Mutating a minibinder against a bacterial AsnC-type protein

The target was a bacterial HTH asnC-type domain-containing protein, possibly a single domain of it. Its binding site combined one face of a helix with neighboring strands and loops.

Target sequence: MQLDTISWKILAQLQQDGRASYASIARSVSMSLPAVTERIKRLEEQGIIKGYRAIIDESKLGRGLTVFIHLSTPASRYKDLLSQAEQLDAIRECHHIAGEGSFIIRALISSVQELEPLIEVLSEFGETKSSIVLSSPLLKTTVSP

Starting minibinder, 63 residues: SRRMYEEAADAAERGAREYGSQALRILADGFRYLLRKGNEFMLRIVYSWFRETLPYEERKAAQ

Modelled complex:
Amino acid sequence: MQLDTISWKILAQLQQDGRASYASIARSVSMSLPAVTERIKRLEEQGIIKGYRAIIDESKLGRGLTVFIHLSTPASRYKDLLSQAEQLDAIRECHHIAGEGSFIIRALISSVQELEPLIEVLSEFGETKSSIVLSSPLLKTTVSP
Amino acid sequence: SRRMYEEAADAAERGAREYGSQALRILADGFRYLLRKGNEFMLRIVYSWFRETLPYEERKAAQ
Repeated sequence: MQLDTISWKILAQLQQDGRASYASIARSVSMSLPAVTERIKRLEEQGIIKGYRAIIDESKLGRGLTVFIHLSTPASRYKDLLSQAEQLDAIRECHHIAGEGSFIIRALISSVQELEPLIEVLSEFGETKSSIVLSSPLLKTTVSP
Repeated sequence: SRRMYEEAADAAERGAREYGSQALRILADGFRYLLRKGNEFMLRIVYSWFRETLPYEERKAAQ
């Protein structure tokens, strides 16, 4: 789906500040308030805007260790794995990747006490290989045309 | 060995203080916890992470 120029300008404003008022967006894109309101509603209905969330710096909450875990799991165990992963708050992302039933998991931990049950649960589903993140020098979160 | 992990714990703690590193603090506390528990499997994992984390913090501080 291709978006027109106005829709991209509205998205740019919202990606800079998701709490921007529709009045301020209307001024920025030179549109009336009702027109911006209608355009944003359509972007939401189309699923282009999936929602709005606060962006949290988890390291400031003491969660200073990010780990990627590669796990190979038989297809018959996928449902059980995902059910267990949902119950572990340290697991932030779980991706089914191409290959032999592989998953890549991003976890955030504040202590090894939190890490221990994570590794124990995942190891029951297959071999794990984990990599600590030393830094994240590039994280692009916005989209533009 | 146990001595290796004890030395790593000491080094991680010193690095956490010197570099202000949350990662090294988590690892240092983790070594002490795992040593008390005798969990060698997890000690090996935490040690491998420590071996990458401390030199990284040292290089970062030198920049």

The target helix presented nonpolar Val112, Leu115 and Ile119 alongside Gln113, Ser123 and the acidic Glu116, while the strands and loops added Leu65, Val67 and the stretch from Ser130 to Ser135. The binder met this surface with its second and third helices. Below, all mutations are in the binder, and every residue cited with a number of 59 or higher is the target's. All structures and binding effects described here were computed, not measured.

1. Tyr33 in helix 2, which lay against target Gln113 and hydrogen bonded to Glu116, was mutated to Ser. This was predicted to weaken binding. Ser33 touched only Val112, and although other binder residues picked up contacts, they apparently could not replace the tyrosine's reach to Glu116.

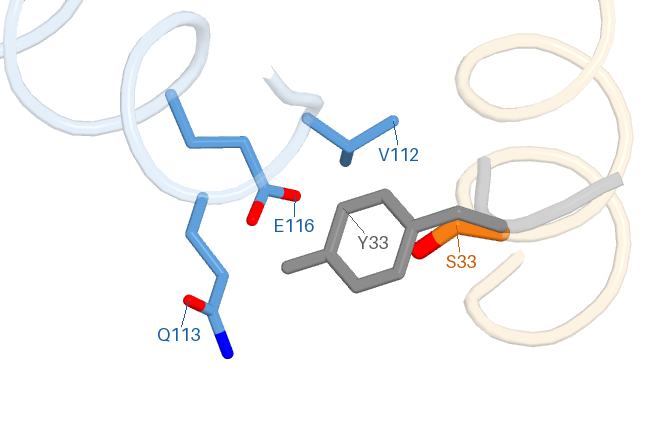
Tyr33 to Ser, with the old side chain in gray, the new one in orange, and target Val112, Gln113 and Glu116 in blue. Only one of the repeated predictions is pictured each time, with dashes for its possible hydrogen bonds; the text goes by what most predictions agree on, which may be fewer bonds.

2. Leu34 to Ile changed a helix 2 residue resting on target Val112. The result was a predicted loss. Ile34 made no steady target contact, and binder Asn39 lost its hydrogen bond to Glu116. Branching next to the backbone probably fitted poorly here.

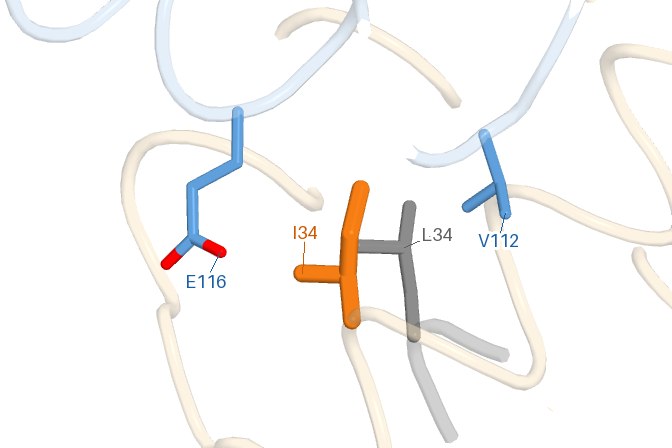
Leu34 to Ile, beside target Val112 and Glu116.

3. Ala23 in helix 2, which only grazed target Gly64 and Leu65, became Phe. The mutation was predicted to stabilize the complex and was kept. The ring reached Leu65 and Leu134, and binder Trp49 gained a hydrogen bond to the Ser130 backbone, though binder Gln22 lost one to the backbone of target Ser59. Covering nonpolar surface beyond alanine's reach was the likely benefit.

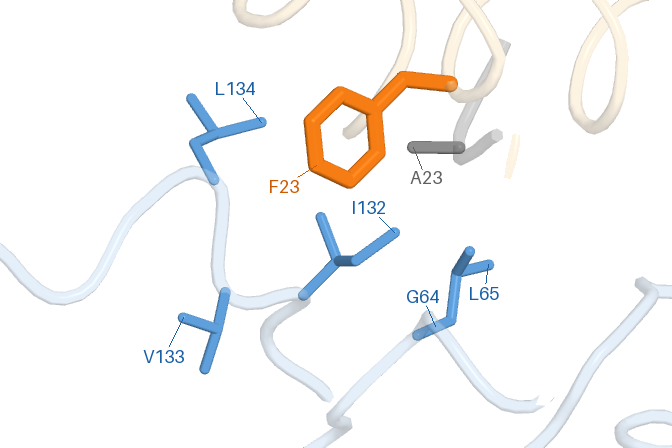
Ala23 to Phe, with target Gly64, Leu65, Ile132, Val133 and Leu134.

4. Leu34, now against target Val112 and Glu116, was mutated to Arg. A large predicted loss followed. No reliable binding arrangement emerged, so there were no contacts to interpret, but a charge beside nonpolar Val112 may have been costly.

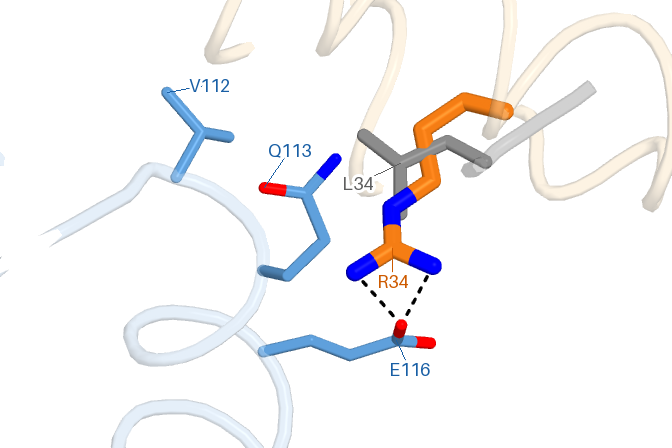
Leu34 to Arg, near target Val112, Gln113 and Glu116.

5. This variant combined Ile26 to Val in helix 2 with Phe41 to Arg in helix 3. Ile26 had sat against target Leu65 and Ser111, while Phe41 skimmed Ile119, Ser123 and Thr128. The pair was predicted to strengthen binding, and both were carried forward. Val26 kept the same partners, and Arg41 hydrogen bonded to Ser123. Trading an underused ring for a polar contact plausibly helped, but neither mutation was tested alone.

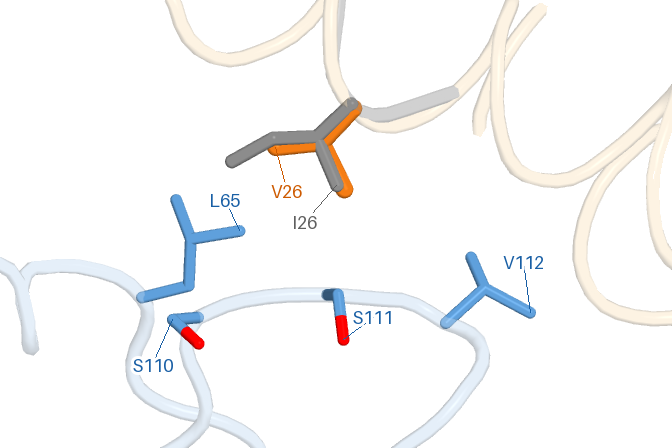
Ile26 to Val, with target Leu65, Ser110, Ser111 and Val112.

6. Asn39 to His came with Thr53 to Tyr. Asn39, in the loop between the two helices, had hydrogen bonded to target Glu116, and Thr53 in helix 3 had touched Leu134. Together they were predicted to destabilize the complex greatly. Both new residues kept those contacts, with His39 also reaching Glu120, but binder Phe23 left Leu134 and Trp49 lost its bond to Ser130. The bulky tyrosine may have crowded its neighbors, though the histidine could also have been responsible.

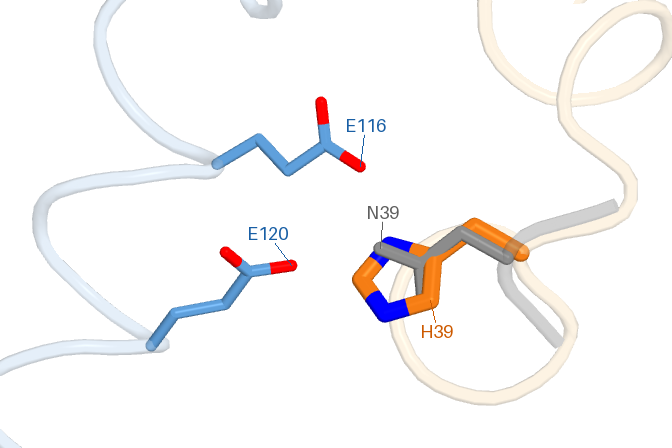
Asn39 to His, beside target Glu116 and Glu120.

7. Arg41 to Thr was paired with Trp49 to Leu, both in helix 3. Arg41 had bonded to target Ser123, while Trp49 had spanned Val67, Leu115 and Ser130 through Ile132. Predicted binding was essentially unchanged, and the pair was not kept. Thr41 had no steady contact, and Leu49 retained only Ser131 and Ile132. Binder Ile45 newly met Ile119, but the contacts did not really explain why so much could be given up.

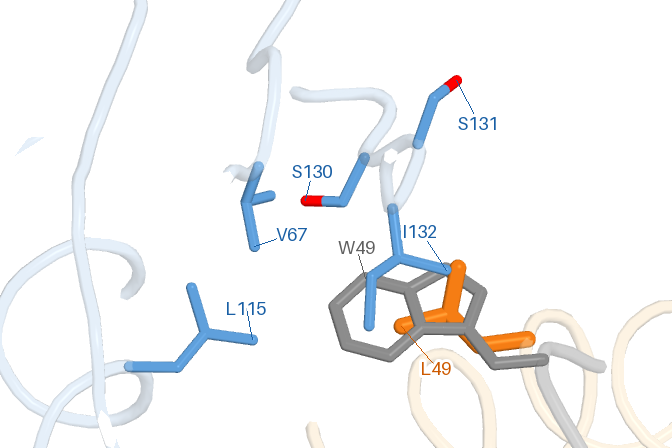
Trp49 to Leu, among target Val67, Leu115, Ser130, Ser131 and Ile132.

8. Tyr56, which lay on target Leu134 from late in helix 3, became Gln. This was predicted to weaken binding. Gln56 hardly reached Leu134, and binder Val26, Lys37 and Thr53 each lost a packing contact. A flexible polar side chain was probably a poorer cover for leucine than a broad ring.

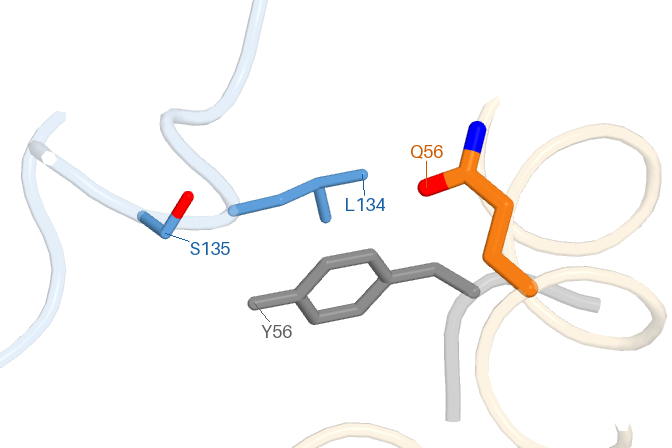
Tyr56 to Gln, next to target Leu134 and Ser135.

9. Arg41 to Ser and Met42 to Phe were made together. Arg41 had bonded to target Ser123, and Met42 had nestled among Leu115, Glu116 and Ile119. The predicted loss was large. Ser41 had no lasting contact, whereas Phe42 kept methionine's partners and added Val112. A rigid ring may have fitted badly despite touching more residues, but its effect could not be separated from losing the arginine.

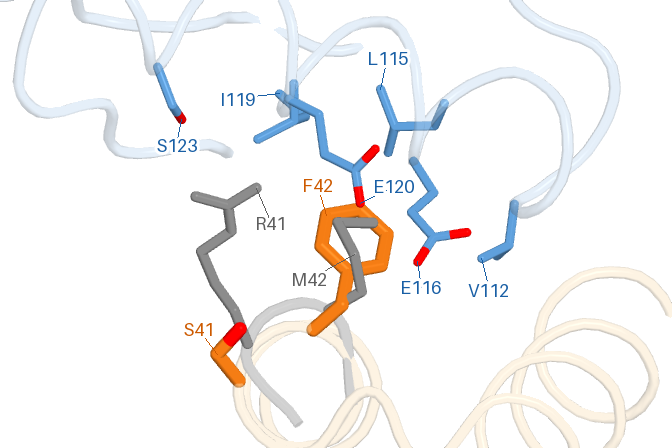
Met42 to Phe and Arg41 to Ser, with target Val112, Leu115, Glu116, Ile119 and Ser123.

10. Gln22 in helix 2, by now only brushing target Gly64 and Leu65, was mutated to Val. The complex was predicted to be about as stable as the best design so far, which stayed in place. Val22 made only glancing contact with Leu65, suggesting that this edge position contributed little with either side chain.

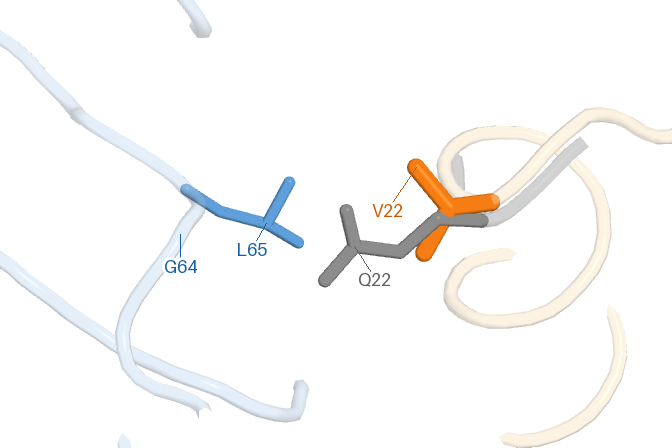
Gln22 to Val, near target Gly64 and Leu65.

11. Tyr33 to Phe removed the hydroxyl from a residue that touched target Gln113 and Glu116 and hydrogen bonded to the latter. It was predicted to destabilize the complex. Phe33 still lay against both residues, which pointed to the bond between hydroxyl and carboxylate as the missing ingredient.

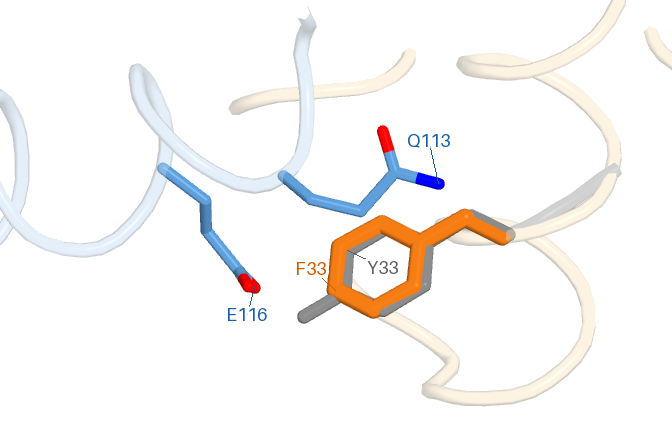
Tyr33 to Phe, with target Gln113 and Glu116.

12. Tyr56, resting on target Leu134, was changed to Met. The variant showed a predicted loss. Met56 still reached Leu134, but binder Val26, Lys37 and Thr53 shed the same contacts as with glutamine. Nonpolar character alone seemed insufficient to stand in for tyrosine.

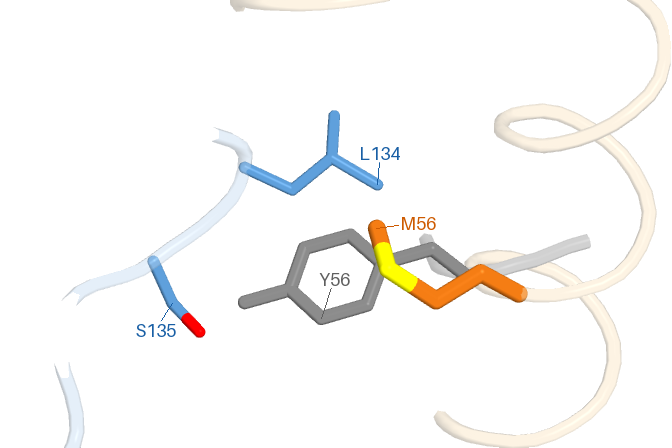
Tyr56 to Met, beside target Leu134 and Ser135.

13. Val26 to Glu was combined with Val46 to Ser. Val26 had contacted target Leu65 and Ser111, and Val46 in helix 3 had contacted Val112. The pair was predicted to weaken binding sharply. Glu26 kept both partners, Ser46 scarcely met Val112, and binder Trp49 lost Ser131. Polar groups pay to shed water against nonpolar surfaces, and either mutation could have incurred that cost.

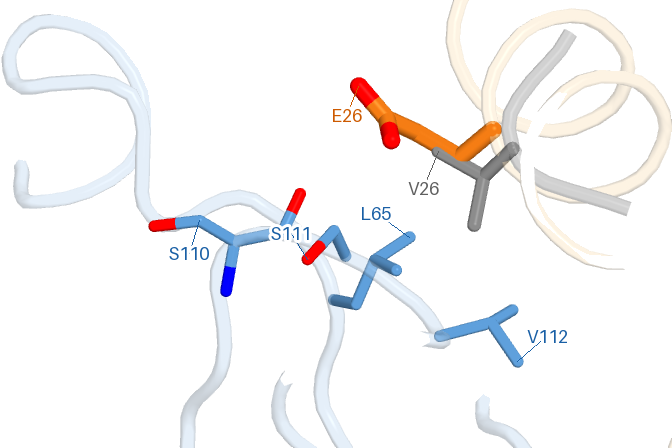
Val26 to Glu, with target Leu65, Ser110, Ser111 and Val112.

14. Leu34, in contact with target Val112, became Tyr. There was no clear predicted gain or loss, so leucine stayed. Tyr34 lay against Gln113 and Glu116 and hydrogen bonded to Glu116, while binder Tyr33 lost its own hold on that glutamate. One tyrosine had apparently just taken over the other's job.

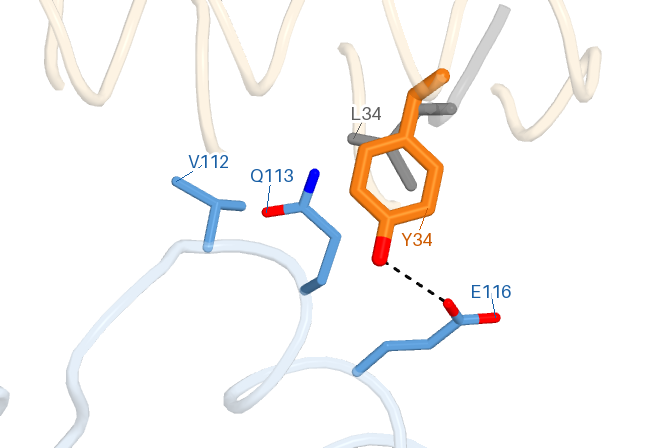
Leu34 to Tyr, near target Val112, Gln113 and Glu116.

15. Lys37 in helix 2, which formed a salt bridge with target Glu116, was mutated to Leu. This was predicted to destabilize the complex. Leu37 still touched Glu116 but could not pair with its charge, and binder Tyr33 lost its hydrogen bond too. The carboxylate seemed to need polar partners rather than simple coverage.

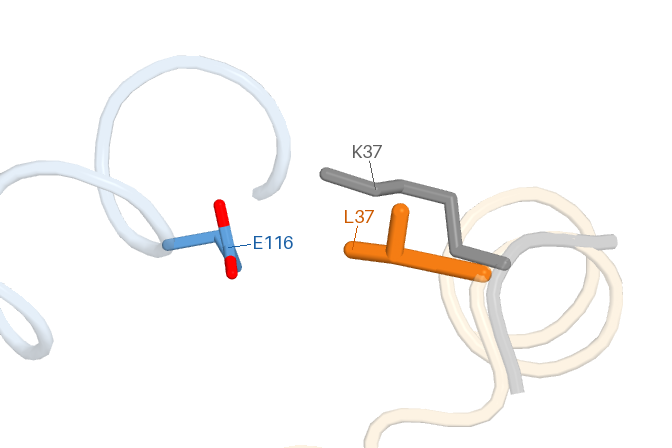
Lys37 to Leu, beside target Glu116.

16. Tyr33 to Phe was combined with Lys37 to Glu, changing a hydrogen bond donor and the salt bridge partner of target Glu116. The outcome was a predicted loss. Phe33 stayed against Gln113 and Glu116, while Glu37 made no steady contact, perhaps through charge repulsion. Since Phe33 alone had already given a predicted loss, the share due to Glu37 was unclear.

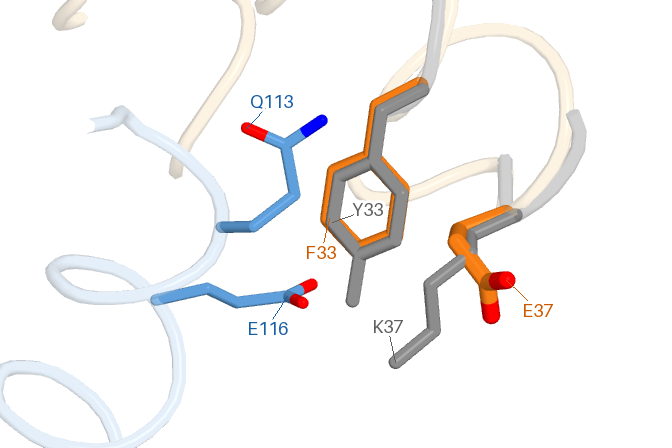
Tyr33 to Phe and Lys37 to Glu, with target Gln113 and Glu116.

17. Phe23, which spanned target Leu65 and Leu134, was mutated to Ile. This brought a predicted gain and became the best design so far. Ile23 retained only Leu134, so the contacts did not explain the improvement. Both Phe and Ile reached a leucine that Ala had missed, and the more compact Ile may have done so with less crowding.

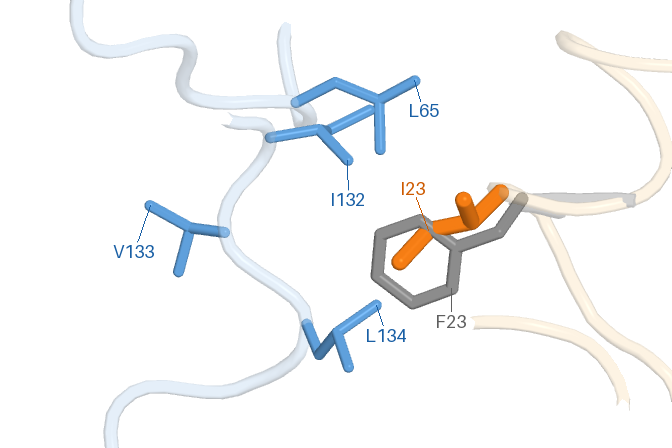
Phe23 to Ile, among target Leu65, Ile132, Val133 and Leu134.

18. Tyr56 to Met was tried in the Ile23 background, where the tyrosine still lay on target Leu134. It was predicted to weaken binding. Met56 kept that contact, and this time none was lost elsewhere, suggesting that the tyrosine side chain itself mattered, perhaps for its flat surface.

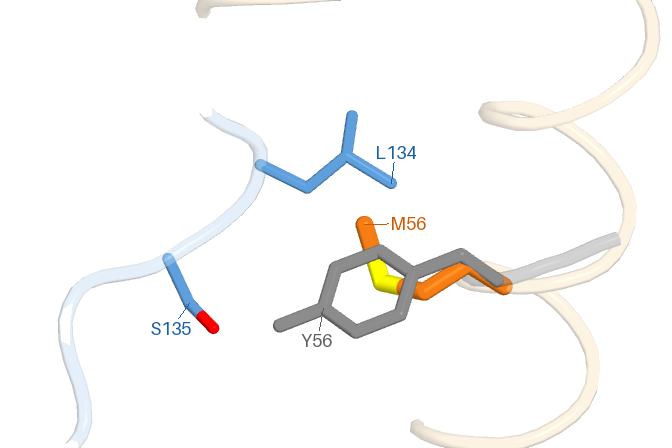
Tyr56 to Met, with target Leu134 and Ser135.

19. Met42, set among target Leu115, Glu116 and Ile119, became Tyr. The mutation was predicted to destabilize the complex greatly. Tyr42 lost Leu115 and hydrogen bonded to Glu120, which also gained a salt bridge from binder Arg41. These polar additions apparently could not make up for methionine's flexible, nonpolar fit, in keeping with the variant containing Phe42.

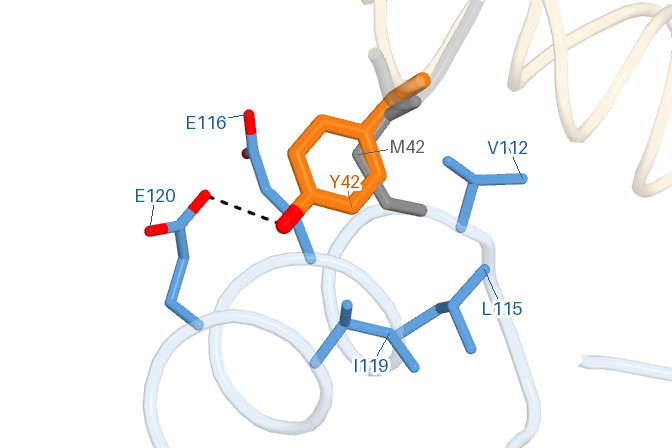
Met42 to Tyr, with target Val112, Leu115, Glu116, Ile119 and Glu120.

The best design overall was variant 17, which differed from the start by Ala23 to Ile, Ile26 to Val and Phe41 to Arg. It showed a large predicted gain over the starting binder, and its interface was modelled with confidence.

Final sequence: SRRMYEEAADAAERGAREYGSQILRVLADGFRYLLRKGNERMLRIVYSWFRETLPYEERKAAQ

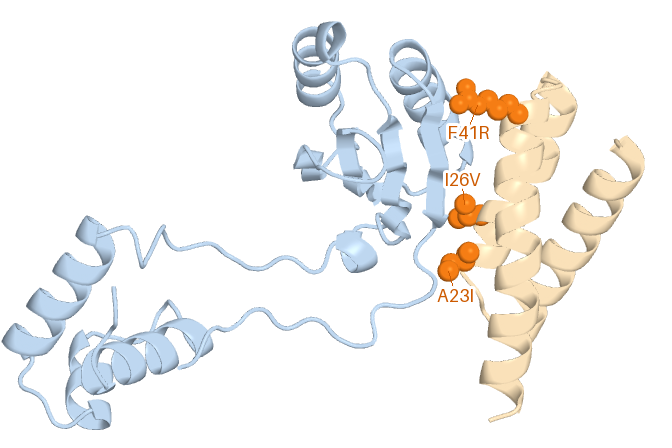
The whole final complex, with the target in pale blue, the binder in pale orange and the side chains that differ from the start as orange spheres.

The predictions favored a binder that surrounded target Glu116 with polar partners: a tyrosine hydroxyl at position 33, a positive charge at 37 and a hydrogen bond from Asn39, which was never varied alone. Beside that network, they favored flexible, nonpolar Met42 against target Leu115 and Ile119, with Leu34 and Val46 on Val112, although Tyr was tolerated at 34. Target Leu134 was best covered by Ile at 23 and Tyr at 56. Val26 and Arg41 were favored as a pair, while Trp49, for all its contacts, could be replaced by Leu alongside Thr41 with little predicted change.

The predictions argued against aromatic rings at binder position 42, Ile or Arg at 34, Gln or Met at 56, and removing the hydroxyl at 33 or the positive charge at 37. They also strongly disfavored Glu26 with Ser46, and His39 with Tyr53. At this site, extra contacts were no guarantee of a predicted gain, particularly when they displaced existing ones.